A phenylalanine sits on a strand of this single-stranded DNA-binding protein, an aromatic ring in a site that also holds threonines, arginines and aspartates. That site is the target for a helical minibinder of 89 residues. Every structure and binding verdict here comes from computation, with no experimental measurement behind it.

The target sequence: MNETTVCVVGNVATQPVFRETATGPSARFRLAVTQRYWDREKNAWTDGHTNFFTVWANRALATNVQASVSVGEPLVVRGRLKVRSELRDGQSWTGADIEATAIGHDLARGTAAFRRAHKGETPSETPARPEPNWETGPTTQAAETAEQQQQQQQQQQQQQEPALVT

The starting binder: QYDFRAEVEEARGMLRRAIRQVERGEVDAEDFEEAAFMFRQLARDAPSPEERELFLRGARVMRAALREAKERGDYRRALRLLRRYLREL

Folding the sequences together gives this model.
Amino acid sequence: MNETTVCVVGNVATQPVFRETATGPSARFRLAVTQRYWDREKNAWTDGHTNFFTVWANRALATNVQASVSVGEPLVVRGRLKVRSELRDGQSWTGADIEATAIGHDLARGTAAFRRAHKGETPSETPARPEPNWETGPTTQAAETAEQQQQQQQQQQQQQEPALVT
Amino acid sequence: QYDFRAEVEEARGMLRRAIRQVERGEVDAEDFEEAAFMFRQLARDAPSPEERELFLRGARVMRAALREAKERGDYRRALRLLRRYLREL
Repeated sequence: MNETTVCVVGNVATQPVFRETATGPSARFRLAVTQRYWDREKNAWTDGHTNFFTVWANRALATNVQASVSVGEPLVVRGRLKVRSELRDGQSWTGADIEATAIGHDLARGTAAFRRAHKGETPSETPARPEPNWETGPTTQAAETAEQQQQQQQQQQQQQEPALVT
Repeated sequence: QYDFRAEVEEARGMLRRAIRQVERGEVDAEDFEEAAFMFRQLARDAPSPEERELFLRGARVMRAALREAKERGDYRRALRLLRRYLREL
């Protein structure tokens, strides 16, 4: 519909909270997105304002967040933004939530170990031994998943298009 | 665009929110961790060593108060830590 899609880059500020809910697994954490600017007096890059987002992940993404994401880690998060307002201590405070559709480690800031999630396999808190199956991973599945999501969105739009007017 | 004093006021607001949570017995660990993160950022940008130490202490106080409230159930000590720091800030 008229959703606001964002892509933000930041650091995990709080340990993810995982819960099973009536609609499936859910995970939540705070992401800190800090602006950087050049400070002429210090002759150095300096941190500026930090925006905090509450990131929500659902279903399989939630399970993968629980298995993969810890405080301090650099992330790229893509999802739908919702801005909300609250009264706190007599003052209006604005919060920002992201319903995540994709989450990944920011490889400009470090390395990450990829492990493919298998059907029916629950991620372990104990580190699994490294997967040796490197390059045989099905790149086609990733493309098919993205293509399927686009097709589902197109199908939903087509179902909504008919014919208000005839 | 960047205003260090405005960021300090935001952190003060986060601290006041944390105090109210302890007073109500409804501590949200994520708000405490977020405030601690904010104080660490302020310390990095602090214009003097004295202010840097003030903000680093703020981050430590937020984590210590969270431990007292959530792990030890000692809300009175958590509140004392937070209120003492608020007077310094």

Each candidate mutates the binder and is compared with the current lead, the best design so far. At first that is the starting binder, which cannot be placed on the target with confidence.

Our model suggests that p.Glu10Ser + p.Glu34Phe hinders recognition of the target. The pair removes a negative charge from each of the binder's first two helices. Neither design has a trustworthy pose, so contacts cannot explain the drop.

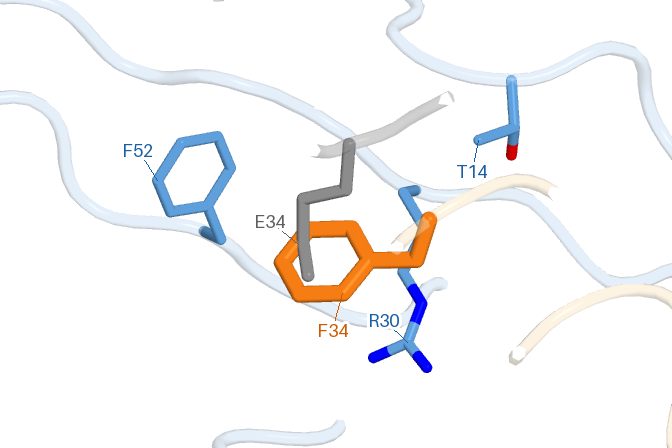
The p.Glu34Phe mutation, with the old side chain in gray, the new one in orange, and target Thr14, Arg30 and Phe52 in blue. In every panel, a dashed line is a polar contact in that particular model; the text counts only contacts that most of the models share.

From what the model says, p.Met38Leu likely diminishes binding. A flexible side chain on helix 2 becomes a branched one of similar size. The placement remains uncertain, and the starting binder keeps the lead.

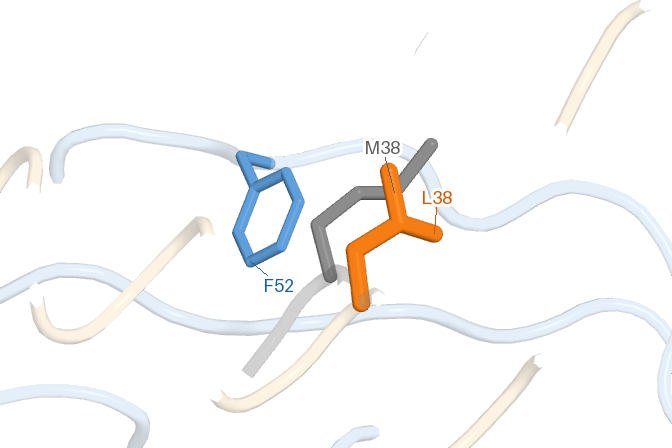
The p.Met38Leu mutation beside target Phe52.

If p.Glu7Leu were made, binding is predicted to be compromised. Leucine lacks glutamate's charge and side-chain hydrogen bonding, but without a reliable pose we cannot say whether that is what matters on helix 1.

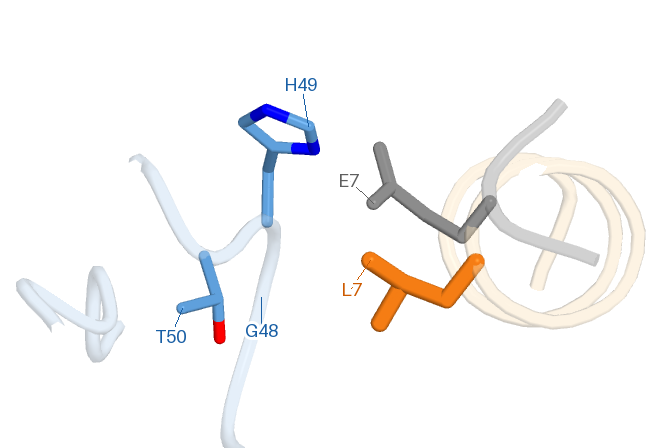
The p.Glu7Leu mutation with target Gly48, His49 and Thr50.

For p.Arg63Leu, the prediction is favorable, and this candidate becomes the current lead. The binder now has a credible pose, although its Leu63, on helix 3, makes no lasting contact with the target. The benefit may be indirect, perhaps through better packing of the binder's own helices.

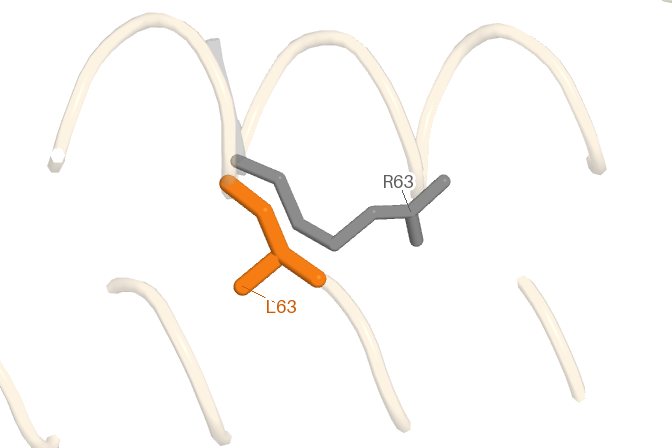
The p.Arg63Leu mutation, with no target residue close enough to draw.

With p.Glu26Lys + p.Glu33Gln added, predicted affinity rises, and both mutations carry forward. Binder position 26, in a loop, stays off the target. At position 33, glutamine does what glutamate did, resting against target Thr14 and hydrogen-bonding to the backbone of target Gln15. Elsewhere, binder Arg20 loses a salt bridge to target Asp89, while binder Arg24 now packs against it. These contacts offer no clear explanation, and neither mutation can be credited alone.

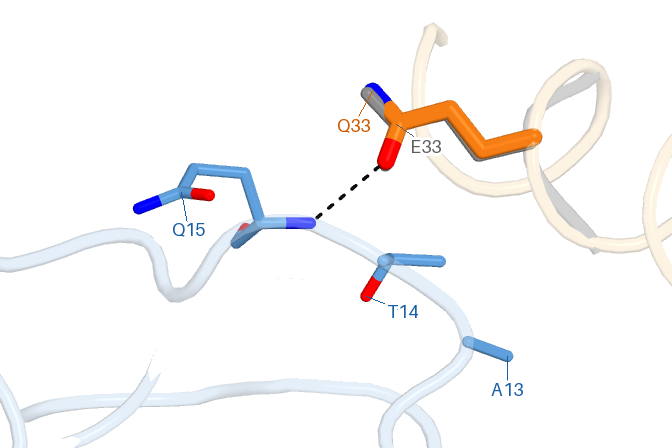
The p.Glu33Gln mutation with target Ala13, Thr14 and Gln15.

Here is the call for p.Arg44Pro: predicted binding is down. The binder's arginine forms a salt bridge with target Asp47, whereas proline holds no steady contact. The lost charge pair is a plausible cause, and proline may also distort helix 2.

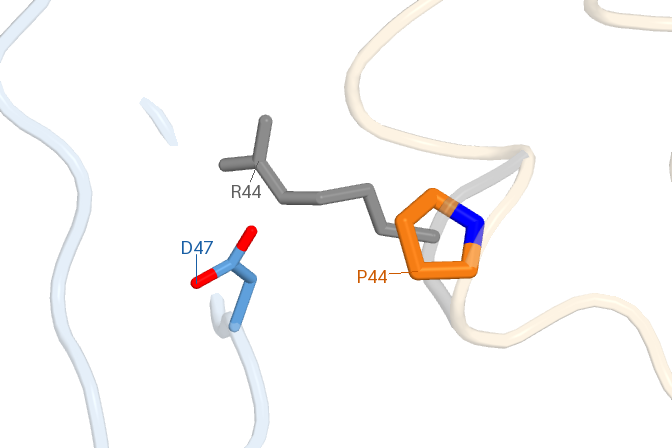
The p.Arg44Pro mutation beside target Asp47.

Our model suggests that p.Arg24Thr has little effect on recognition, so the current lead stays. The arginine on helix 1 lies against target Asp89 and forms a salt bridge with it, and the shorter threonine gives up both interactions. This charge pair appears dispensable, perhaps because its target partner sits in a loop.

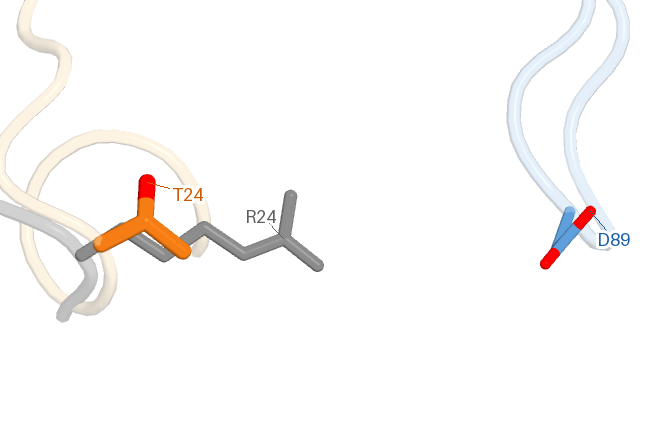
The p.Arg24Thr mutation beside target Asp89.

According to the model, p.Asp45Glu likely leaves binding about the same, and it is not kept. Binder Asp45 touches target Asp47 and hydrogen-bonds to its backbone, bringing two negative charges close together. Glutamate keeps those contacts and also reaches target Thr46, but the like charges remain neighbors.

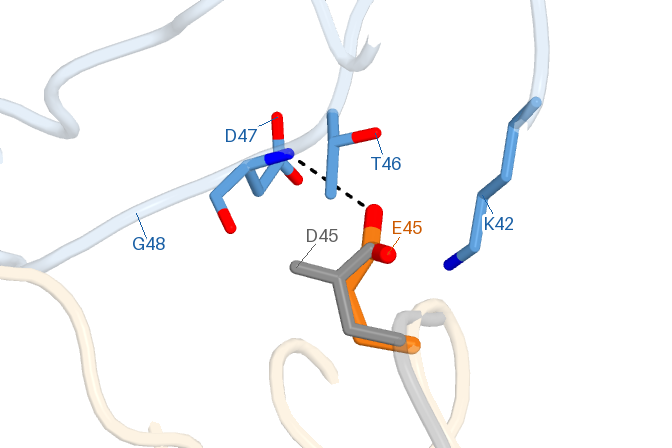
The p.Asp45Glu mutation with target Lys42, Thr46, Asp47 and Gly48.

If p.Met38Leu + p.Glu68Gln were made, binding would be expected to suffer. Binder Met38 packs against the ring of target Phe52, while leucine only grazes that ring and target Thr50. Binder Met14 gains contact with the ring, apparently without compensating. Binder position 68 stays off the target, and leucine has already fared worse alone, so a poorer fit at position 38 is the likelier cause.

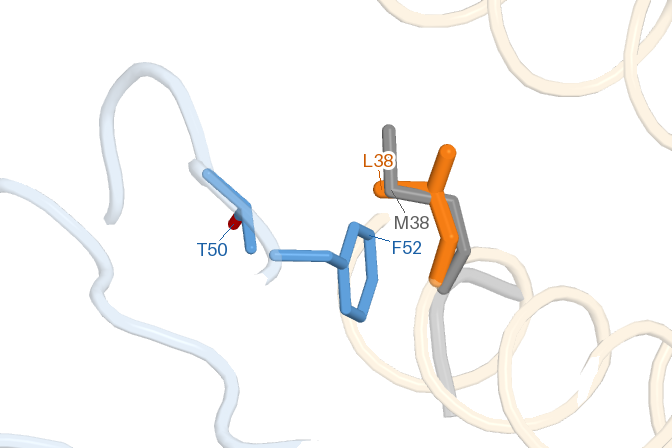
The p.Met38Leu mutation with target Thr50 and Phe52.

For p.Asp31Gln + p.Met38Val, the prediction is strongly unfavorable, and the binder no longer has a dependable pose. In the current lead, binder Asp31 forms a salt bridge with target Arg30, which neutral glutamine cannot reproduce. Valine is shorter than the methionine that reaches target Phe52, and less suited to a helix. Either change, or both, could be responsible.

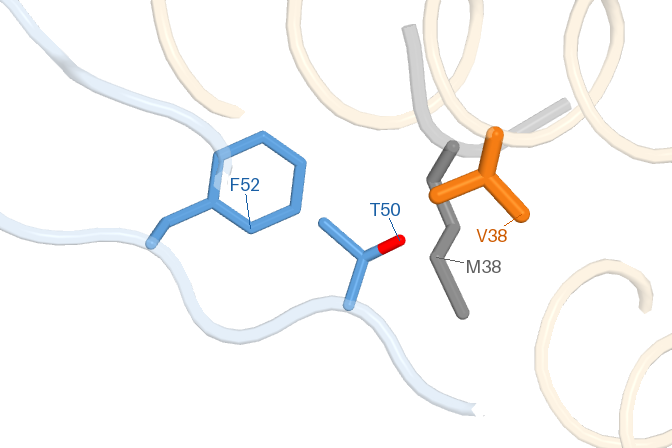
The p.Met38Val mutation with target Thr50 and Phe52.

When the binder is modified by p.Asp45Tyr, its computed affinity falls. Tyrosine removes the like-charge pairing, still touches target Asp47, and hydrogen-bonds to both that residue and target Arg36. However, binder Met38 comes off target Phe52, and binder Gln41 loses a hydrogen bond to target Thr34. Accommodating the bulky ring may cost more than it brings.

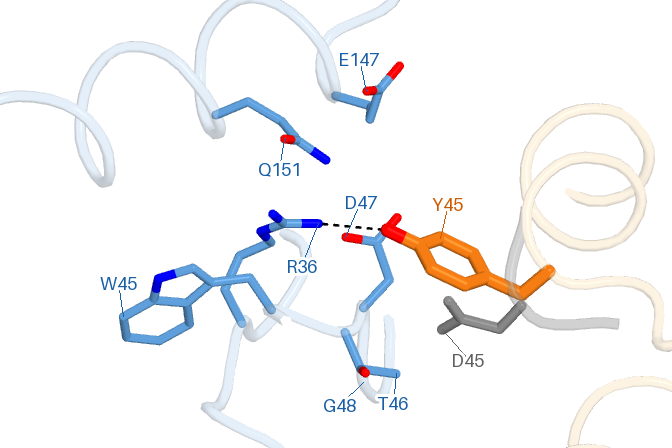
The p.Asp45Tyr mutation among target residues including Arg36, Trp45 and Asp47.

Here is the call for p.Asp45Lys: predicted binding is sharply up, making this the current lead. Lysine lays a positive side chain against target Asp47 and trades the old backbone hydrogen bond for bonds to target Thr50 and the backbone of target Gly48. The pose shifts as well. Binder Glu7 gains a hydrogen bond to the target's Thr50 backbone and binder Met14 meets target Phe52, while binder Glu30 stops packing against target Arg30. Since glutamate changes little and tyrosine does worse, the gain probably needs a positive charge on a slender, flexible chain, beyond simply removing the acid.

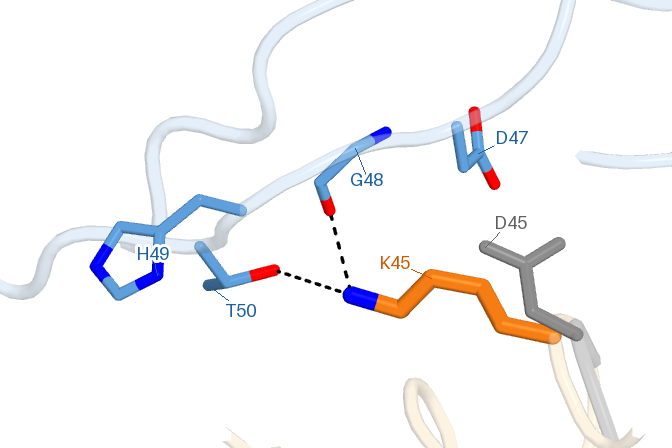
The p.Asp45Lys mutation, with the old binder laid onto the new pose, beside target Asp47, Gly48, His49 and Thr50.

Our model suggests that p.Glu23Arg + p.Glu51Met hinders recognition. Neither binder position, on helices 1 and 3 respectively, steadily touches the target before or after, so the contacts leave this result unexplained.

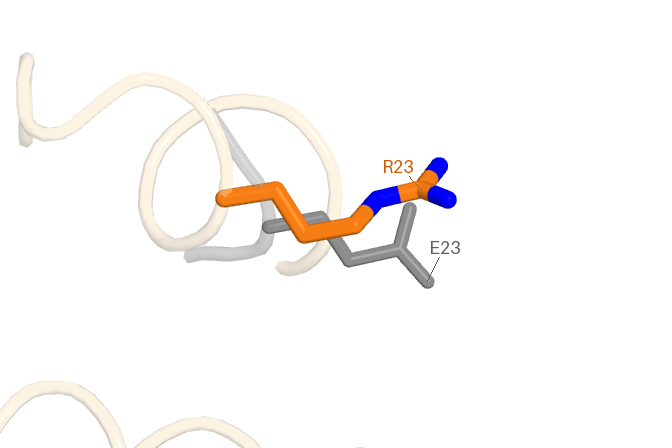
The p.Glu23Arg mutation, with no target residue near enough to show.

From what the model says, p.Glu30Leu + p.Asp31Glu likely diminishes binding severely, and the placement becomes uncertain. Binder Glu30 lies against target Thr14 and Arg28, forming a salt bridge with the arginine that leucine cannot make. Binder Asp31 pairs with target Arg30, and glutamate keeps the charge but lengthens the reach. Both charge and spacing may matter here, though this candidate cannot separate them.

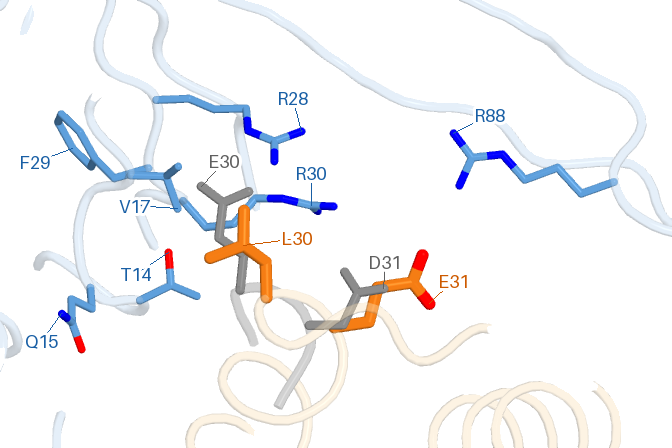
The p.Glu30Leu + p.Asp31Glu mutations among target residues including Thr14, Arg28 and Arg30.

If p.Glu7Asn + p.Arg40His were made, binding is predicted to weaken. Binder Glu7 packs against target His49 and hydrogen-bonds to it and to the target's Thr50 backbone. The shorter asparagine bonds only to the backbone of target Gly48, and binder position 40 has no steady contact either way. As the pose shifts, binder Tyr2 gains a backbone hydrogen bond to target Tyr37, and binder Asp28 and Glu30 engage target Arg30. Meanwhile, binder Arg17, Met38 and Arg44 lose their contacts with target Trp93, Phe52 and Asp47, respectively. The losses seem to outweigh the gains.

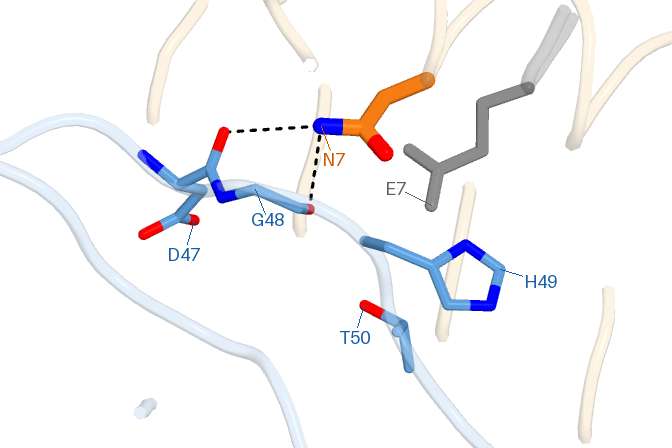
The p.Glu7Asn mutation with target Asp47, Gly48, His49 and Thr50.

The best design in the series carries p.Glu26Lys + p.Glu33Gln + p.Asp45Lys + p.Arg63Leu. It ranks far above the start and has a confidently predicted interface.

Its sequence: QYDFRAEVEEARGMLRRAIRQVERGKVDAEDFQEAAFMFRQLARKAPSPEERELFLRGARVMLAALREAKERGDYRRALRLLRRYLREL

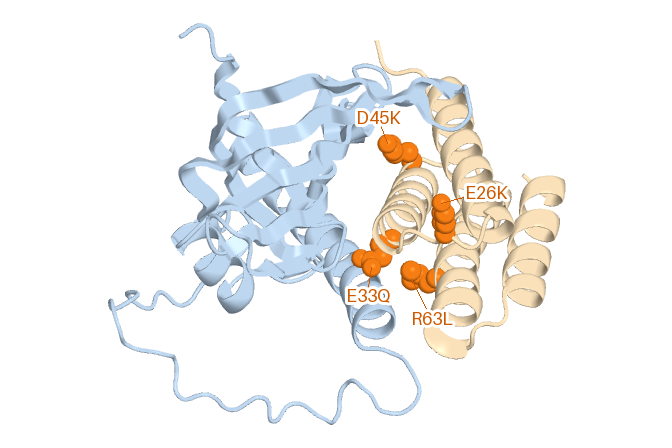
The final complex, with the target in pale blue, the binder in pale orange, and side chains that differ from the start as orange spheres.

The predictions favor a binder whose helix 2 carries most of the interface, with a hydrophobic center and matched charges on either side. Binder Met14, Glu34, Phe37 and Met38 gather around target Phe52, and binder Phe37 also covers target Asn11, Ala13 and Ala32. At position 38, flexible methionine looks preferable to a branched side chain.

On one side, acids at binder positions 30, 31 and 34 answer target Arg28 and Arg30, while binder Gln33 bonds to the target backbone. On the other, the predictions favor arginine at binder position 44 and especially lysine at 45, facing target Asp47. From helix 1, glutamate at position 7 has the length and polarity to reach target His49 and Thr50, whereas arginine at 24 appears optional. Away from the interface, binder Leu63 is favored over arginine.

The same predictions argue against proline at binder position 44, an acid or bulky ring at 45, and changes that disturb the acids facing the target's arginines or loosen the packing around its Phe52.